Designing a minibinder against a Borreliella plasmid partition protein

The surface that the binder covers on this Borreliella plasmid partition protein is mostly helical, with hydrophobic side chains set among lysines and arginines. The binder is a 64-residue helical protein. Every structure and outcome here comes from computer prediction, with nothing measured in the laboratory.

Target sequence: MVKNRKVIINDRIVRNATYINTEERDKKEYELLKNELKNRIEDDIRNKINTMKILLEIRNRKLYILDGYKKFEDFIFDFKIARTQAYKYIKIAKLIFEGKLEEIDIIENGIDKTLFNLMKDKKINSKANLITPLRVRLETQEACDFYKMNPKFANYILEDFYQKNKEQLIKKLEEYKNKQKYS

Starting binder: SDFDEKLSKEEMKEFFEEFLEFFGDDIDDEDEEKLEPLFDEILESGVGMTFSEFMDRLLNYLFN

In silico complex, binder last:
Amino acid sequence: MVKNRKVIINDRIVRNATYINTEERDKKEYELLKNELKNRIEDDIRNKINTMKILLEIRNRKLYILDGYKKFEDFIFDFKIARTQAYKYIKIAKLIFEGKLEEIDIIENGIDKTLFNLMKDKKINSKANLITPLRVRLETQEACDFYKMNPKFANYILEDFYQKNKEQLIKKLEEYKNKQKYS
Amino acid sequence: SDFDEKLSKEEMKEFFEEFLEFFGDDIDDEDEEKLEPLFDEILESGVGMTFSEFMDRLLNYLFN
Repeated sequence: MVKNRKVIINDRIVRNATYINTEERDKKEYELLKNELKNRIEDDIRNKINTMKILLEIRNRKLYILDGYKKFEDFIFDFKIARTQAYKYIKIAKLIFEGKLEEIDIIENGIDKTLFNLMKDKKINSKANLITPLRVRLETQEACDFYKMNPKFANYILEDFYQKNKEQLIKKLEEYKNKQKYS
Repeated sequence: SDFDEKLSKEEMKEFFEEFLEFFGDDIDDEDEEKLEPLFDEILESGVGMTFSEFMDRLLNYLFN
């Protein structure tokens, strides 16, 4: 492209000189602007990815306490980040850190479509993830820490105990339900 | 289904299970107990939702 944006700004001379070929010039300028727009959009997404990584670190290390915040949510509120976005960002940053998600996929698809593809494809969750994970609140921190540090053992012992004691567990469950019914 | 299409009831059930796992570190048992009536309400309402609308509805309920 021979002409630049300065020629457009000083327009009296340019209008007279380029009148005949305006459509060809507009097509060339459009292609340049279109490419520049694409680069700006991609850079914006890269900046968002860096924001996601920063939020993950601040939350995981509880660095917001240094500024007197008791909860992460109060911190992100003051930074004017919607809670829904902050939690999406943190999960995306975790996946990038773990090598389960490529930054290029976010750049090409955006955040929500990337999440949709991840959850639909279930590649992040192995074939074993067809079984819904079990979530339990344990009564003591000691037990919680023990099983959190030994997740494969926790899976092994719960499955083994269930298979070997199935009838006894079912009977205990019925006893438990009866106690709750009359409490 | 496509990202922009409304989710079927079966797809909503699958995405609800994935949501609970995907955000598992941020969701405790009390949060999950609160989400189940909301999910049942969404399914019974018959209101079609895209994935983004469904995801945001669950997250807003938990964190707002």

What happens with glutamate in place of the binder's Phe3, tyrosine in place of Phe15 and leucine in place of Asn64? The variant scores far below the start and has no reliable pose. Both phenylalanines originally lie against target Phe116, while Asn64 only grazes the target. Added polarity may spoil that aromatic cluster, though the swaps cannot be judged separately.

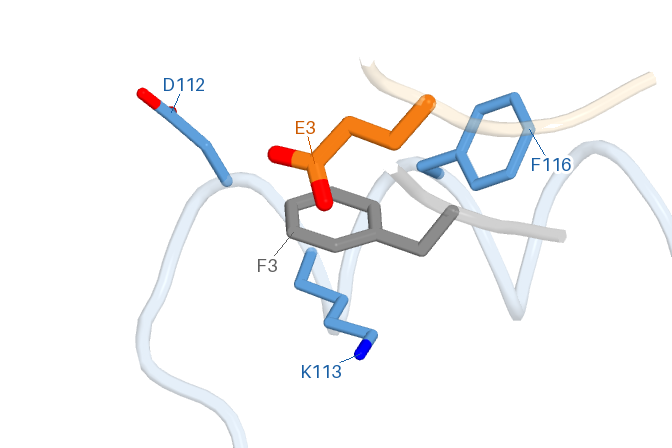
Glutamate in place of Phe3 near target Asp112, Lys113 and Phe116, with the old side chain gray, the new one orange and the target's residues blue. Here and below, any dashes link polar atoms that lie close in one sampled model; the discussion ignores those that don't recur across predictions.

How about tyrosine in place of Phe15, histidine in place of Phe22 and histidine in place of Glu32? Computed binding goes down sharply, again without a dependable pose. Glu32 has no lasting contact, but Phe22 nestles against target Lys91, Leu95, Leu115 and Met119, a greasy site that probably suits histidine poorly. Tyr15, shared with the previous variant, is also suspect.

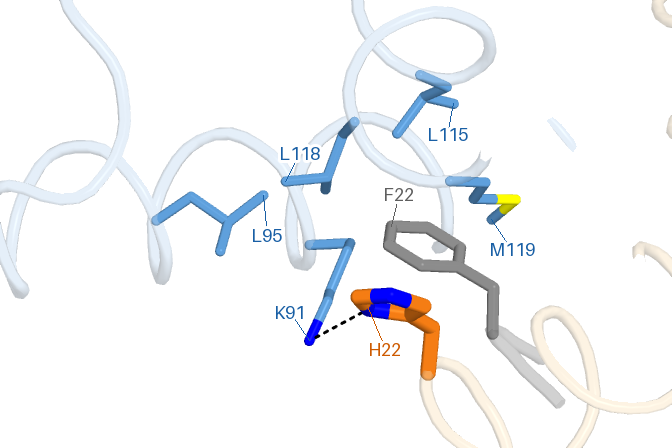
Histidine in place of Phe22, with target Lys91, Leu95, Leu115, Leu118 and Met119.

What comes of alanine in place of Glu18 and tyrosine in place of Phe23? The pair is predicted to be neutral. Alanine still touches target Met119 but loses Lys122 and the hydrogen bond to Asn125, while tyrosine keeps target Lys91 and adds Tyr87. Either these contacts matter little or the changes cancel.

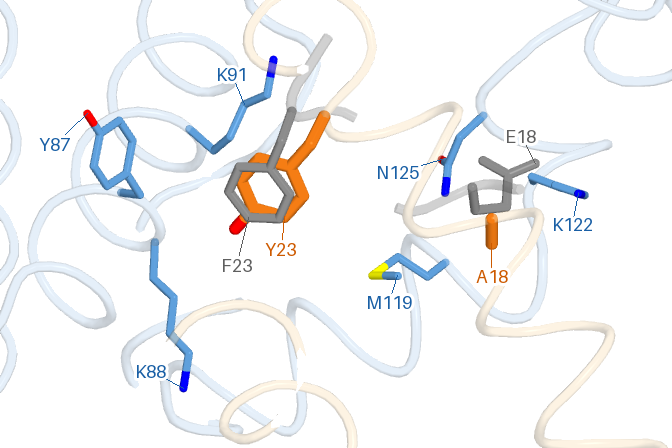
Tyrosine in place of Phe23 and alanine in place of Glu18, with target Tyr87, Lys91, Met119, Lys122 and Asn125.

And glutamine in place of Glu18, with glutamate in place of Asp29? Computed binding stays about level. Glutamine rests on target Met119 and Lys122 without bonding to Asn125, and position 29 makes no sustained contact either way. That hydrogen bond again looks dispensable.

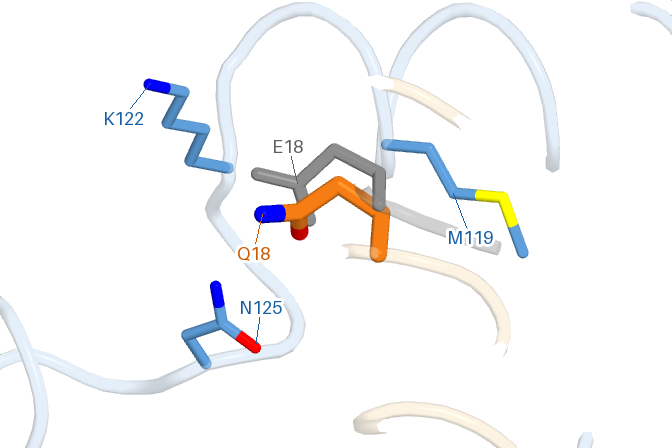
Glutamine in place of Glu18, with target Met119, Lys122 and Asn125.

What does isoleucine do in place of both Phe22 and Phe23? It is predicted to be very harmful, leaving the binder's placement uncertain. Both rings originally press on target Lys91, and Phe22 also reaches Leu95, Leu115 and Met119. Hydrophobicity alone seems insufficient, perhaps because a shorter, branched side chain cannot fill a ring's space.

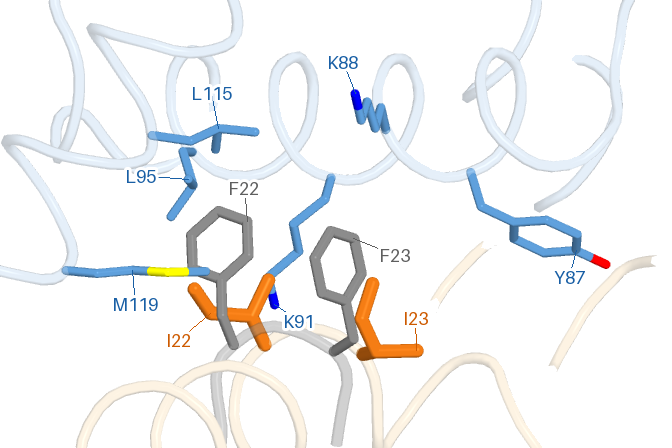
Isoleucine in place of Phe22 and Phe23, with target Tyr87, Lys91, Leu95, Leu115 and Met119.

What follows from phenylalanine in place of both Asp26 and Met55? The variant scores above the start and becomes the running best, carrying both swaps forward. Position 26 trades a salt bridge with target Arg59 for packing against Arg59, Tyr87 and Lys91. Position 55 keeps target Met119 and adds Lys88 and Leu115, although binder Asp56 loses its salt bridge to Lys88. Lysine and arginine have long hydrocarbon stems, and covering these with rings plausibly outweighs the lost charge pairs.

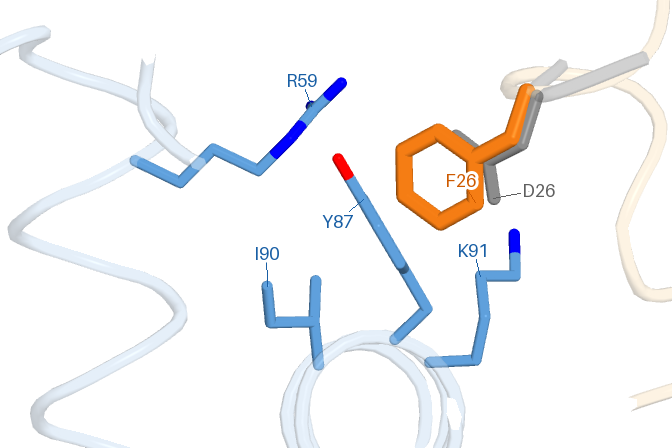
Phenylalanine in place of Asp26, with target Arg59, Tyr87, Ile90 and Lys91.

What about tyrosine in place of Phe51 and leucine in place of Ser52? The variant falls far below the running best in computed binding. Tyrosine keeps target Phe116 but loses Leu115 and Met119. Leucine touches target Asp112 but cannot hydrogen-bond to it as serine does. Either loss could be responsible.

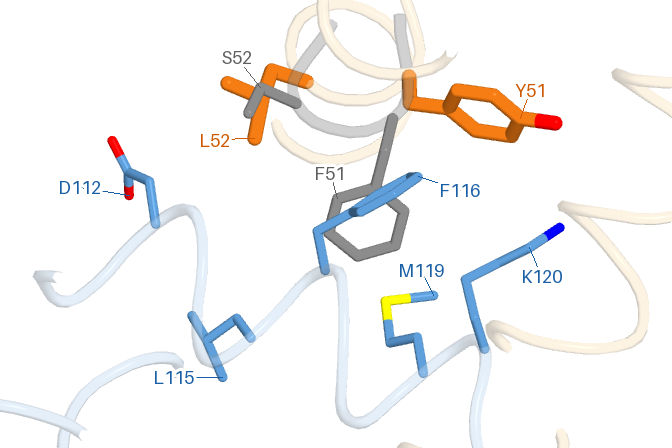
Tyrosine in place of Phe51 and leucine in place of Ser52, with target Asp112, Leu115, Phe116 and Met119.

How does leucine in place of Ser52 fare alongside proline in place of Asp2 and threonine in place of Asp28? The combination is predicted to be deleterious. Position 2 still only brushes target Phe116, and position 28 has no regular partner. Leucine again replaces the hydrogen bond with a greasy contact against charged target Asp112, a likely mismatch, and binder Phe55 and Leu59 slip off target Lys88.

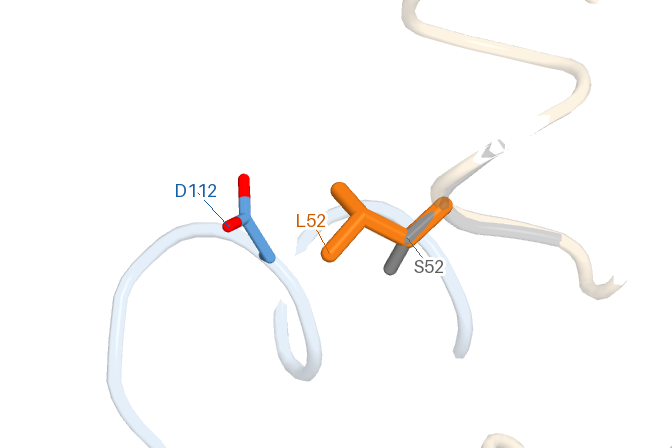
Leucine in place of Ser52 beside target Asp112, with the old binder laid onto the new pose.

Suppose leucine in place of Ser52 comes with glutamine in place of Asp56? Computed binding goes down steeply. Glutamine removes a negative charge near target Asp112 but finds no stable partner, and leucine now leans on target Phe116. The lost serine hydrogen bond is common to three poorer variants, which suggests it matters, although that swap never appears alone.

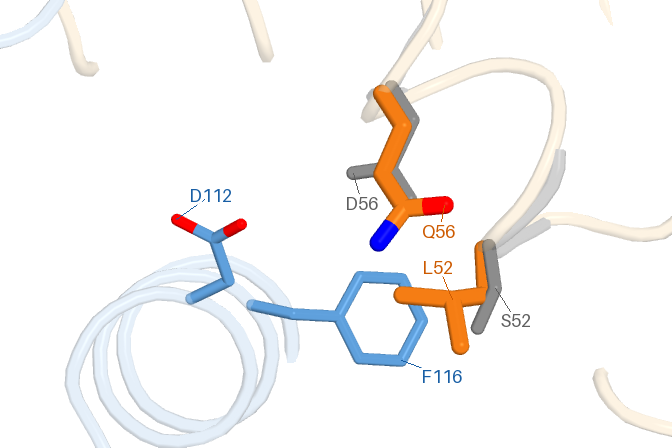
Leucine in place of Ser52 and glutamine in place of Asp56, with target Asp112 and Phe116 and the old binder laid onto the new pose.

What results from arginine in place of Ser1, leucine in place of Phe3 and tryptophan in place of Phe51? The variant scores far below the running best, with no trustworthy pose. In the running best, Ser1 makes a backbone hydrogen bond with target Lys120, and both phenylalanines contact target Phe116. Shrinking one side chain and enlarging the other may upset that fit.

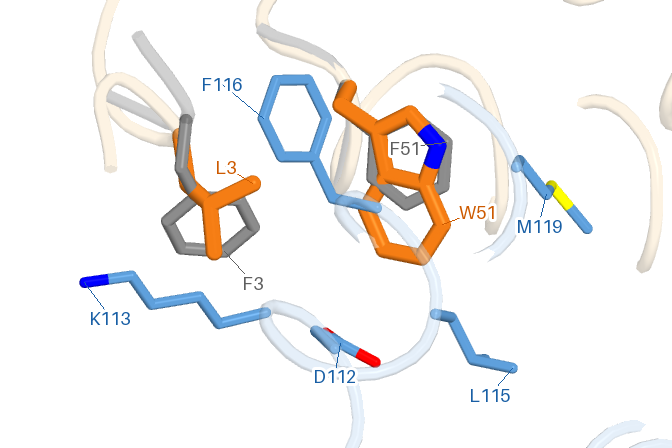
Tryptophan in place of Phe51 and leucine in place of Phe3, with target Asp112, Leu115 and Phe116 and the variant laid onto the earlier pose.

What is the effect of aspartate in place of Asn60 and serine in place of Asn64? It is predicted to be harmful. Both asparagines only skim the target, whereas aspartate sits against target Thr84 and serine makes a backbone hydrogen bond with Arg83. Binder Asp56 also regains its salt bridge to target Lys88, so the contacts do not explain the decline.

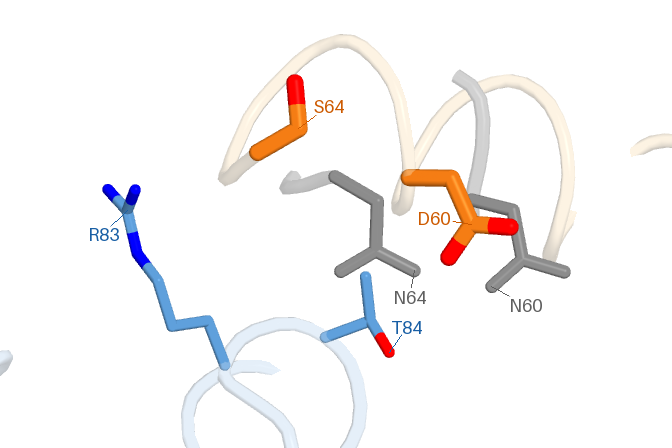
Serine in place of Asn64 and aspartate in place of Asn60, with target Arg83 and Thr84.

How about arginine in place of Phe51, methionine in place of Leu59 and threonine in place of Phe63? Computed binding goes far down, and no clear pose emerges. Arginine brings charge to a site facing target Leu115, Phe116 and Met119, and threonine removes the ring that covers target Thr84 and Tyr87. Both seem costlier than the conservative swap beside target Thr84 and Lys88.

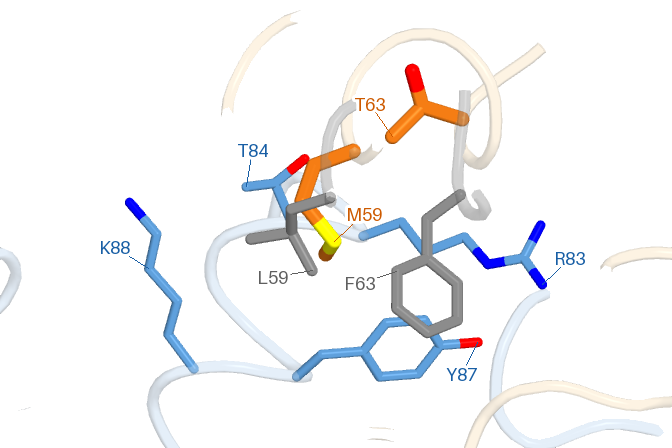
Threonine in place of Phe63 and methionine in place of Leu59, with target Arg83, Thr84, Tyr87 and Lys88.

What happens with proline in place of Asp2 and methionine in place of Leu59? These are predicted to be harmless, and the running best stands. Proline settles closer against target Phe116, and methionine preserves leucine's contacts with target Thr84 and Lys88. Binder Glu18 leaves target Met119 for a salt bridge with Lys120, without evident gain. Neither swap therefore seems the main cause of the earlier declines.

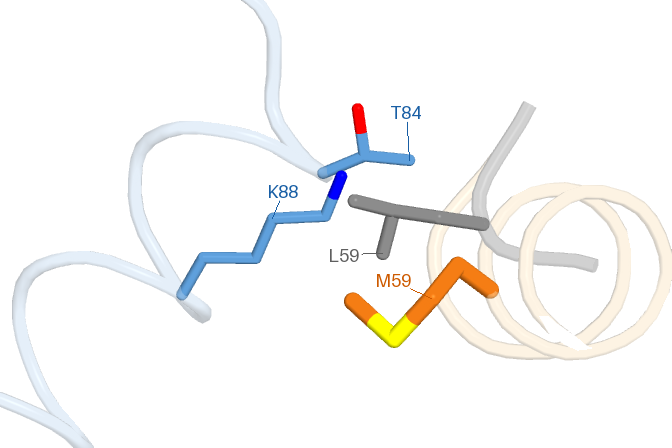
Methionine in place of Leu59, with target Thr84 and Lys88.

What comes of isoleucine in place of Phe16, tyrosine in place of Phe51 and methionine in place of Leu59? The trio is predicted to be beneficial and joins the running best. Position 16 has no persistent target contact, Tyr51 retains only target Phe116, and Met59 keeps target Thr84 and Lys88. Binder Glu18 shifts just as in the preceding neutral variant, so the contacts leave the gain unexplained. Tyr51 is evidently acceptable here, which casts more suspicion on its earlier partner, Leu52.

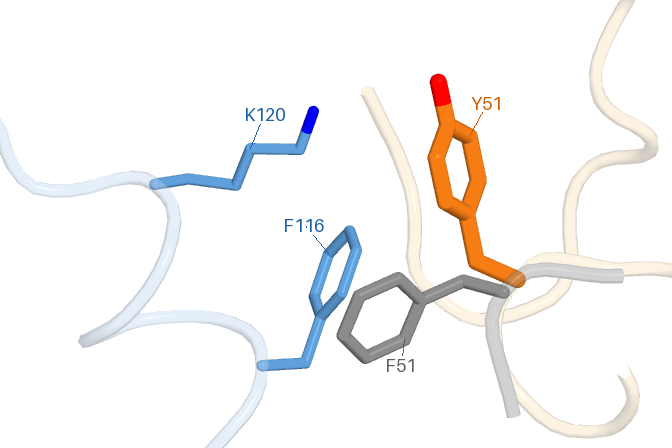
Tyrosine in place of Phe51, with target Phe116 and Lys120 and the old binder laid onto the new pose.

And tryptophan in place of Phe19, tyrosine in place of Asp56 and asparagine in place of Phe63? The variant scores far below the running best, and the binder shifts position. Tryptophan keeps target Met119, but tyrosine forfeits the salt bridge to target Lys88, which Asp56 makes in the running best. Asparagine hydrogen-bonds to Lys88, giving up phenylalanine's contacts with target Arg83 and Tyr87. New salt bridges from binder Asp28 and Asp31 to target Arg83 apparently cannot compensate.

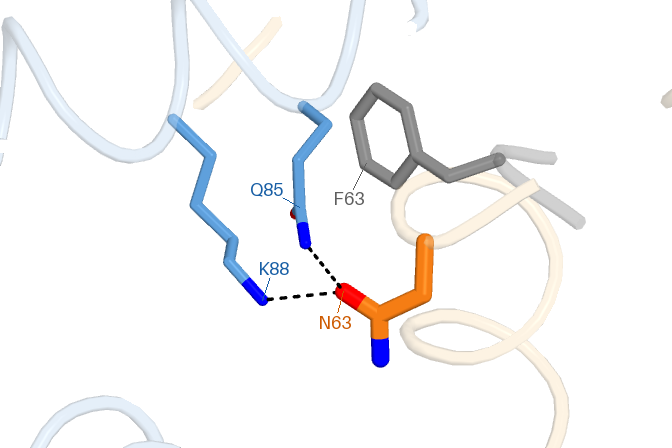
Asparagine in place of Phe63, with target Gln85 and Lys88 and the old binder laid onto the new pose.

The best design overall carries Ile16, Phe26, Tyr51, Phe55 and Met59. It scores far above the start, and its interface is predicted with confidence.

Final binder: SDFDEKLSKEEMKEFIEEFLEFFGDFIDDEDEEKLEPLFDEILESGVGMTYSEFFDRLMNYLFN

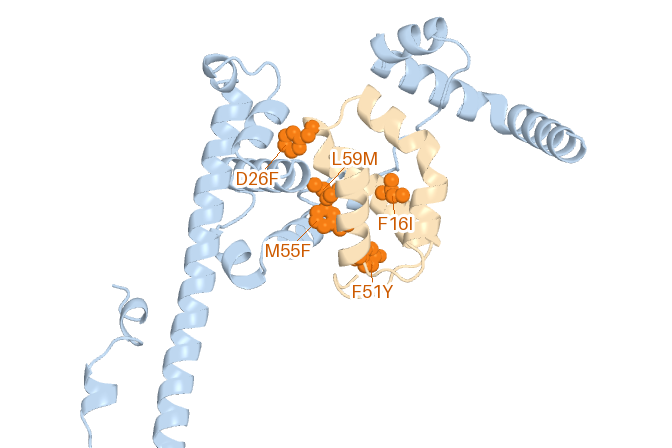
The whole final complex, with the target pale blue, the binder pale orange and side chains that differ from the start as orange spheres.

For this target, the predictions favor a broad aromatic face. Binder Phe3, Phe15 and a phenylalanine or tyrosine at 51 gather around target Phe116, while Phe22 and Phe55 cover target Leu115 and Met119. Phe26 and Phe63 meet target Tyr87, and either leucine or methionine at 59 suits target Thr84 and Lys88. Binder position 18 tolerates alanine or glutamine.

The predictions also favor keeping serine at 52 and aspartate at 56, and disfavor smaller or charged replacements for the rings at 3, 22, 51 and 63, although all this evidence comes from combined swaps. Extra salt bridges alone are not expected to strengthen binding, and the target's lysines and arginines appear at least as useful as surfaces to pack against.